# Mutating a minibinder against a MaoC-like protein

The target was a MaoC-like domain-containing protein from Rhodobiaceae bacterium.

Target sequence: MSATPRPIREGDAFDLATHVFTADEIVAFASRFDPQPFHLEDDAARAMHFGRLSASGWHSAALFVRLFSQALAREHVRARLGPWQRIHALRWLKPARLGDAFAFTAKITGLAADRDRVGWQVATVHGEGMNQLGELAFVLNADVLIFNG

Starting minibinder: MIKLNLNKILSSFKDPDGGYEYEYDEDKALKELKKQLKNQGFDFDDEELKEILPDILFSIDKEFFK

Predicted complex (target, then binder):
Amino acid sequence: MSATPRPIREGDAFDLATHVFTADEIVAFASRFDPQPFHLEDDAARAMHFGRLSASGWHSAALFVRLFSQALAREHVRARLGPWQRIHALRWLKPARLGDAFAFTAKITGLAADRDRVGWQVATVHGEGMNQLGELAFVLNADVLIFNG
Amino acid sequence: MIKLNLNKILSSFKDPDGGYEYEYDEDKALKELKKQLKNQGFDFDDEELKEILPDILFSIDKEFFK
């Protein structure tokens, strides 16, 4: 069976991977990009509103971008991410604590041809991360250039 | 390689019940990252940085996950 690869279309939805946050990963990311005590040490996090060692919100954003890029590279959808153009909303509604599992999803809510570059389109993307309790924890609405070659 | 410290560019998302909520604040990010980039030898004006800022922030996946 052969599915012909096709460009993305407005309305396309992607079930991305579920990610479980581990202590080593949380600390490695935060040490490099967001070095705050509650992202580095469980004792510090227990003393604060987080309650446990928690990943940086930017860690969740980076995971979304990576997982979305991987979804676009799959055999049945042939597209590549270019530069991100605009952030309409980016929100963190629940912490990503040690051991939490986030299920990420993406939806193409708008798609417009880039008049300056043949084969490029500006996609409006709605991304979500849902935790293991069914709570919405991460939300992104942003524009990105996508090559639909 | 550009180095970024992202701990100062979030804004608390106001929650009437005092819960956990944060949101990206473009004006705050522009101000802070312009300063960090200037300290590393990159002197963007505001318009230039505003255009590339989303891609700078969302390129950290390539730096971390390799």

All structures and binding changes described here are computational predictions rather than experimental observations.

## Design 1

The mutations N7A, D27E, F58L and D61I together ranked better than the start, giving the first working design. In the binder's second helix, Asp61 had lain against target Ala62 and Val65, whereas Ile61 met Phe33, Trp58 and Ala62. Replacing a charge on this nonpolar surface plausibly helped, though no mutation was tested alone. Binder Leu58 kept target Val65, Trp84 and Ile87 but lost Leu90 and Leu140. The binder's loop residue 7 moved from target Gln36 to Phe33, while residue 27 stayed clear of the interface.

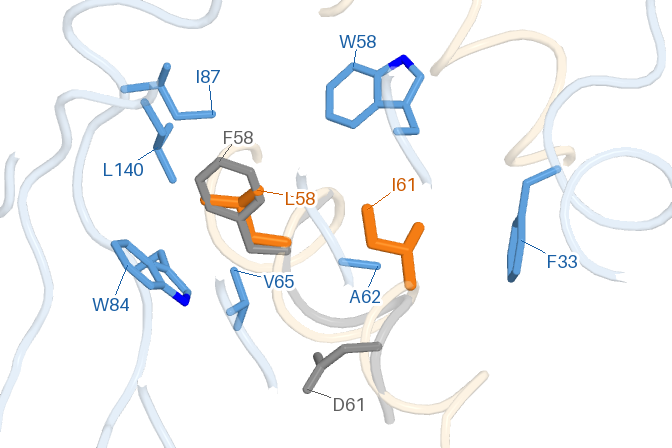
F58L and D61I among target Phe33, Trp58, Ala62, Val65, Trp84 and Ile87, with old side chains gray, new ones orange and target residues blue. The close-ups each come from a single predicted structure, whose polar contacts are dashed; a bond that most other predictions lack is treated as absent in the text.

## Design 2

L10M, Y24F and K62A ranked better and were carried forward. On the binder's first strand, Met10 rested against target Trp58 and Trp92, where leucine had met Phe33 and Trp58. On its second strand, Phe24 lost target Trp92 but kept Trp58, Ile87 and a backbone hydrogen bond with Leu90, so the tyrosine hydroxyl seemed dispensable. Binder Ala62 touched target Val65, as lysine had. Binder Leu6 also regained a backbone hydrogen bond with target Phe33, lost in design 1.

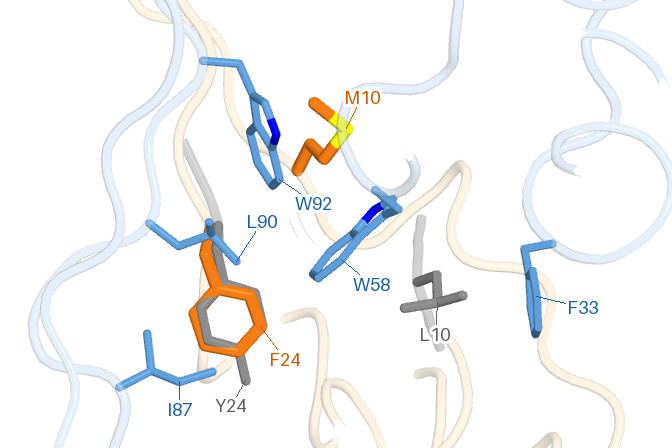
Y24F and L10M beside target Phe33, Trp58, Ile87, Leu90 and Trp92.

## Design 3

With Y22E, D55L, L57Q and A62S, the binder ranked far worse, and design 2 remained the working design. No reliable complex was predicted, leaving only the old contacts as clues. Binder Tyr22 had lain against target Trp92 and paired with its backbone, while binder Asp55 had hydrogen-bonded to the backbone of target Trp84. Losing the ring or the carboxylate may have loosened an anchor. Binder residues 57 and 62 had made more modest contacts, with target Trp58 and Val65 respectively.

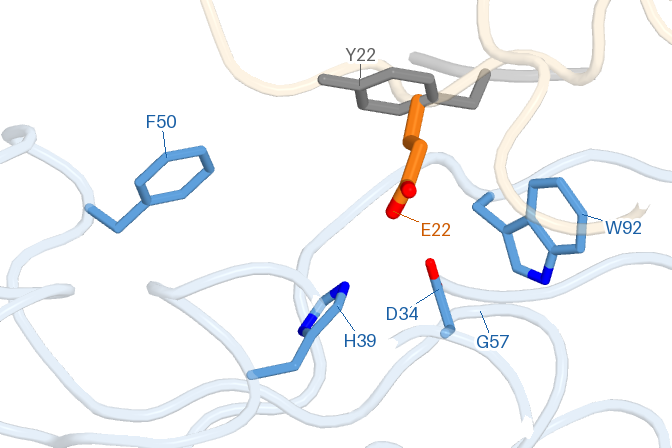
Y22E with target Asp34, His39, Phe50, Gly57 and Trp92.

## Design 4

Y20D, P54E and I61V also ranked far worse and were discarded. Binder Tyr20 had covered target Trp92 through Pro95, but aspartate only grazed that area. Binder Glu54 kept target Gln85 and Arg86 while losing proline's contacts with Trp84 and Ile87. Binder Val61, one carbon smaller than isoleucine, retained target Phe29 and Phe33 but no longer reached Trp58, Ala61 or Ala62. Each mutation removed nonpolar contact, a likely shared cost.

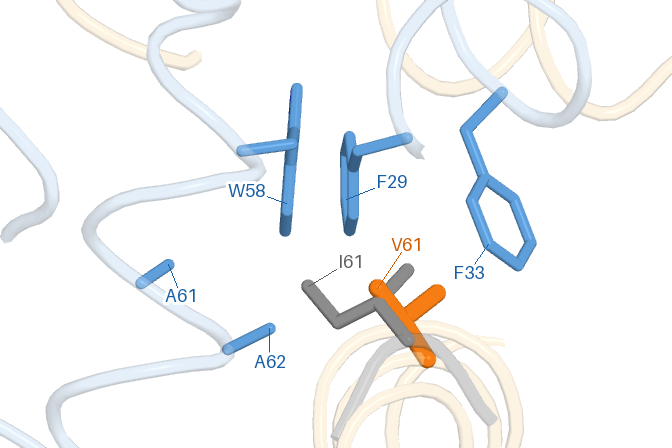
I61V among target Phe29, Phe33, Trp58, Ala61 and Ala62.

## Design 5

Combining I9K, S59G and I61R gave a design that ranked worse than design 2, which stayed in place. In the binder's loop, Lys9 lost isoleucine's contact with target Trp58. Binder Arg61 kept only target Phe33, and binder Met10 came away from both target tryptophans it had touched. Charged side chains probably suited this hydrophobic patch poorly. Binder residue 59 merely brushed target Trp84 before and after.

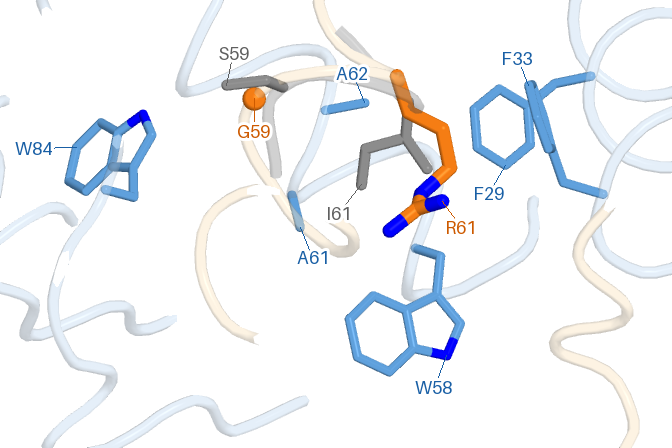
I61R and S59G near target Phe29, Phe33, Trp58, Ala62 and Trp84.

## Design 6

The design carrying P54K, D55P and A62H ranked far worse and was dropped. Its placement on the target was uncertain. Binder Pro54 and Asp55 had together held the second helix against the target strand from Pro83 to Ile87. Proline at 55 could not offer aspartate's side-chain hydrogen bond and may have distorted the helix, although lysine at 54 or a bulkier residue facing target Val65 could also have contributed.

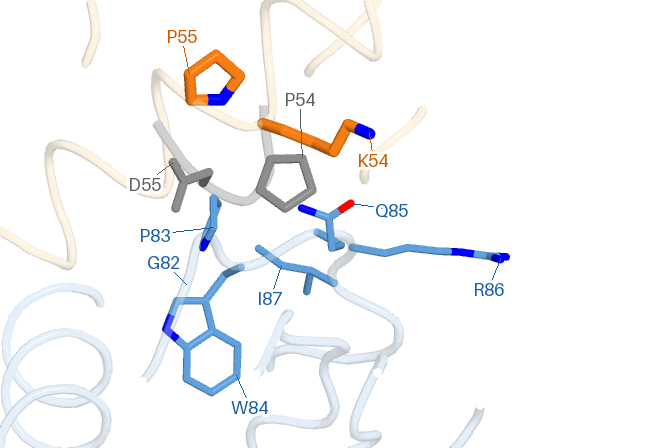
P54K and D55P along the target stretch from Gly82 to Ile87.

## Design 7

I9M, Y22W, L57N and L58A ranked far worse, so design 2 was kept. Again the model could not settle on a bound arrangement. Alanine at binder position 58 removed most of a side chain that had fitted among target Val65, Trp84 and Ile87. Binder Trp22 stayed aromatic but may have been too large beside target Trp92. The other mutations altered binder residues near target Trp58, and their effects could not be separated.

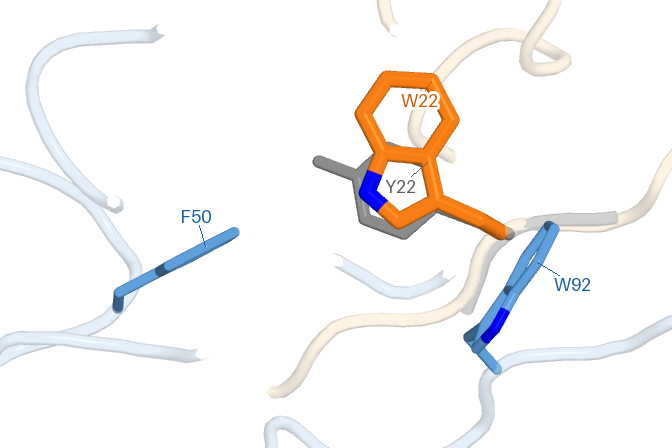
Y22W next to target Phe50 and Trp92.

## Design 8

I9L, E23Y and L57I ranked better, and this became the working design. Binder Leu9 preserved the contact with target Trp58, and binder Ile57 now sat against that ring, which leucine had only skimmed. Binder residue 23 remained marginal to target Leu90, Arg91 and Trp92. Closer packing around Trp58 may have helped, but the contacts explain the gain only partly, since binder Tyr20 lost target Trp92, Lys94 and Pro95.

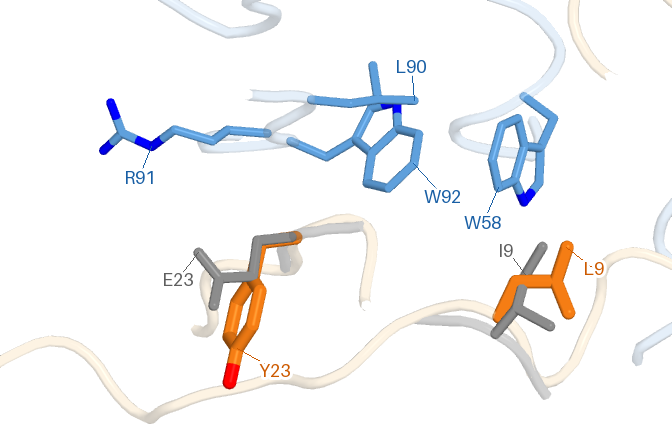
E23Y and I9L with target Trp58, Leu90, Arg91 and Trp92.

## Design 9

Adding L4E, M10Q, Y23F and F65L produced a binder that ranked worse, and design 8 stood. Near the end of the binder's second helix, Phe65 had spanned target Glu25, Phe29, His59, Ala62, Leu63 and Arg66; leucine reached only Ala62 and Leu63. Binder Gln10 hydrogen-bonded to target Trp58 but gave up methionine's packing against Trp58 and Trp92. These losses may have outweighed the new contact between binder Phe23 and target Arg91. Binder residue 4 stayed peripheral.

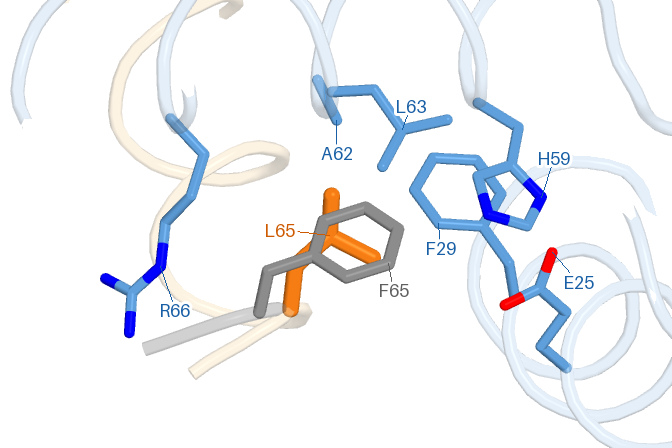
F65L facing target Glu25, Phe29, His59, Ala62, Leu63 and Arg66.

## Design 10

F13I, I60S and E63S ranked worse and were set aside. Binder Ser63 gained a hydrogen bond to target Arg32, but Ser60 hardly reached target Phe33, against which isoleucine had rested. The binder's loop also lost its Leu6 backbone bond to Phe33 and its Ala7 contact with target Gln36. The new polar contact apparently did not compensate. Neither residue at binder position 13 engaged the target consistently.

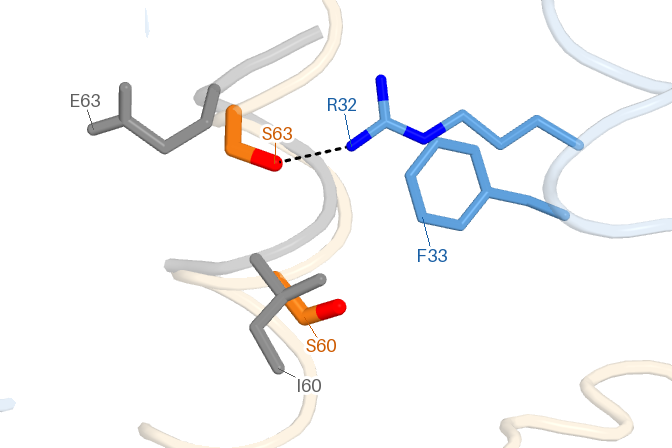
I60S and E63S beside target Arg32 and Phe33.

## Design 11

The combination of L9V, E21G and I60S ranked worse, leaving design 8 as the working design. Binder Gly21 lost glutamate's salt bridge with target Arg91 and its contact with Leu93, and glycine may also have made the strand more flexible. Binder Val9 still touched target Trp58. Binder Ser60 again fell away from target Phe33, with the same loop losses as in design 10, suggesting that Ile60 helped seat this region.

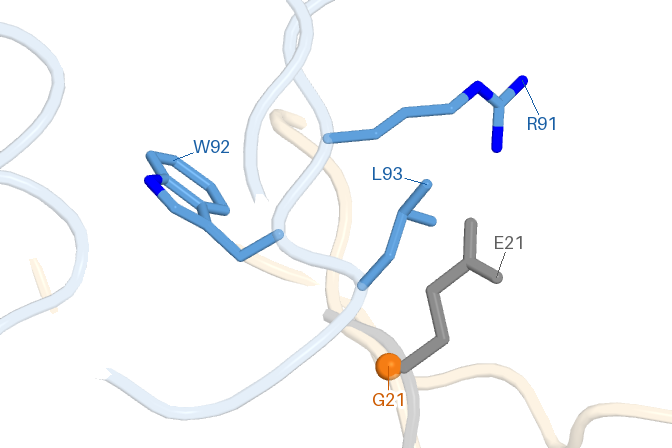
E21G near target Arg91, Trp92 and Leu93.

## Design 12

D55E, A62L, F64K and K66L ranked far worse and were not kept. Binder Phe64 had nestled against Ala28, Phe29 and Phe33 on a target helix, whereas lysine found no lasting partner. The longer binder Glu55 no longer packed against target Trp84, though their backbones were hydrogen-bonded. Binder Leu62 shifted from target Val65 to Ala61 and Ala62, and binder Leu66 added nonpolar contacts. These gains seemingly could not offset the loosening around target Phe29 and Phe33, where binder Ile60 and Ile61 also lost contact.

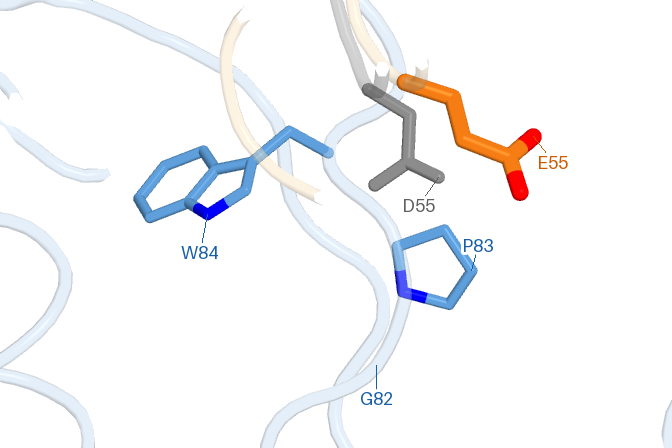
D55E beside target Gly82, Pro83 and Trp84.

## Design 13

A binder with A7Q, Y22V and P54E ranked far worse and was rejected. No trustworthy binding mode emerged. In the working design, binder Tyr22 hydrogen-bonded to target His49 and lay against Trp92; valine had neither the hydroxyl nor the ring. Binder Pro54 was replaced too, as was Ala7 beside target Gln36. Designs 3 and 7 had also lacked both Tyr22 and a reliable complex, a suggestive pattern despite their accompanying mutations.

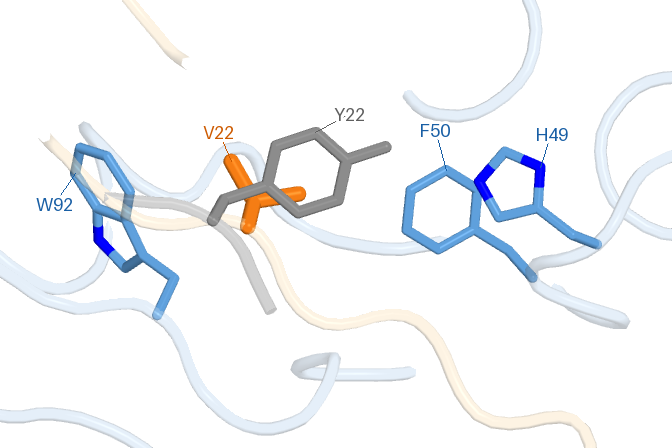
Y22V with target His49, Phe50 and Trp92.

## Design 14

A7G, Y23M and F64L ranked far worse than design 8, which was retained. Binder Leu64 kept target Phe33 but lost Ala28 and Phe29, and neighbouring binder Ile60, Ile61 and Phe65 each shed contact. Together with design 12, this suggested that position 64 needed a broad ring as well as hydrophobicity. Binder Gly7 traded contact with target Gln36 for a backbone hydrogen bond to Asp34, while residue 23 stayed at the fringe.

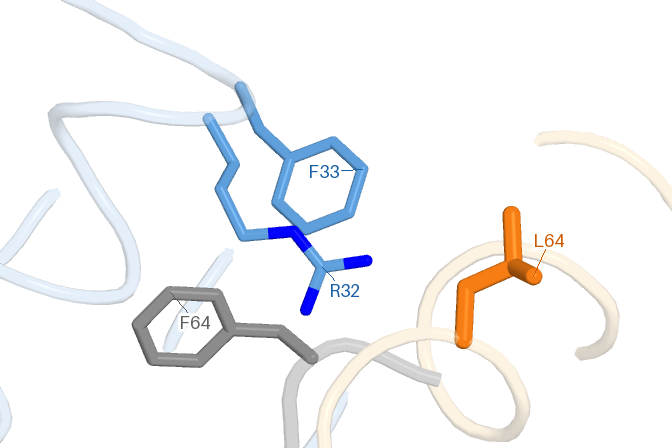
F64L near target Arg32 and Phe33, with the old binder laid onto the new pose.

## Design 15

With L58Q, I61E and F65L, the design ranked far worse and was abandoned. Binder Gln58 hydrogen-bonded to the backbone of target Gly82 and Trp84 but lost Val65 and Ile87. Binder Glu61 left the aromatic cluster of target Phe29, Phe33 and Trp58, lying against Ala62, Val65 and Arg66 instead. Binder Leu65 again covered less than phenylalanine had. The new hydrogen bonds were probably a poor exchange for so much hydrophobic packing.

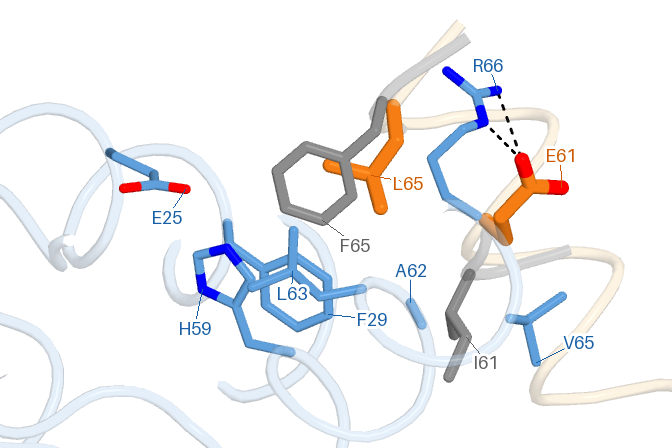
F65L and I61E among target Glu25, Phe29, His59, Ala62, Leu63, Val65 and Arg66.

## Design 16

A7K, M10L, E21Y and D55S ranked far worse, and the working design was unchanged. The prediction yielded no dependable complex. Binder Tyr21 could not preserve the salt bridge to target Arg91, and Ser55 may have been too short to reproduce aspartate's hold on target Pro83 and Trp84. Leucine at binder position 10 had been compatible with a bound pose earlier, while the effect of Lys7 near target Gln36 remained unknown.

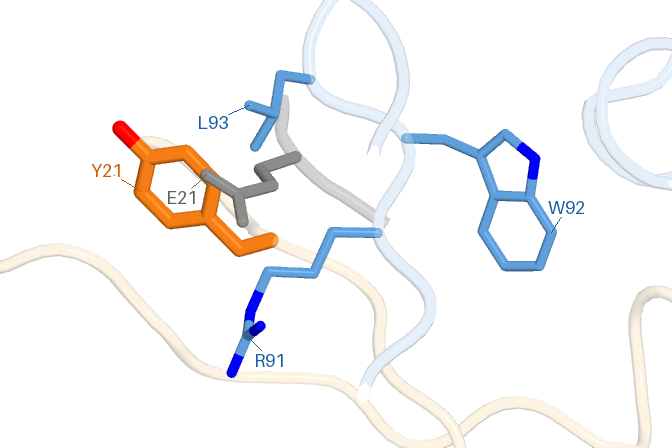
E21Y beside target Arg91, Trp92 and Leu93.

## What the predictions favor

Design 8 was the best overall. It combined the mutations of designs 1, 2 and 8, ranked far better than the start and had a confidently predicted interface.

Final minibinder: MIKLNLAKLMSSFKDPDGGYEYYFDEEKALKELKKQLKNQGFDFDDEELKEILPDIILSIIAEFFK

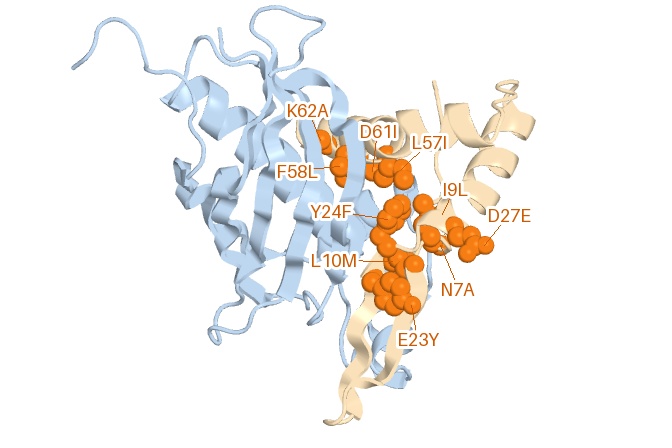
The whole final complex, with the target pale blue, the binder pale orange and side chains that differ from the start as orange spheres.

Because mutations always came in groups, preferences at single positions are inferences. The predictions favor a hydrophobic face on the binder's second helix: Ile60, Ile61, Phe64 and Phe65 over the target surface around Phe29, Phe33 and Ala62, and Leu58 among target Val65, Trp84 and Ile87. Target Trp58 appears best surrounded by nonpolar side chains, here binder Leu9, Met10, Phe24, Ile57 and Ile61.

They also favor precise anchors along the target's strands. Binder Pro54 and Asp55 fit the stretch around target Trp84, and every design replacing either ranked far worse. The same held for binder Tyr22, which, with Phe24, pairs through its backbone with target Trp92 and Leu90. An acidic residue at binder position 21 complements target Arg91.

The predictions argue against charged or polar residues on the hydrophobic face, smaller side chains at binder positions 58, 60, 61, 64 and 65, and giving up nonpolar packing to gain a hydrogen bond.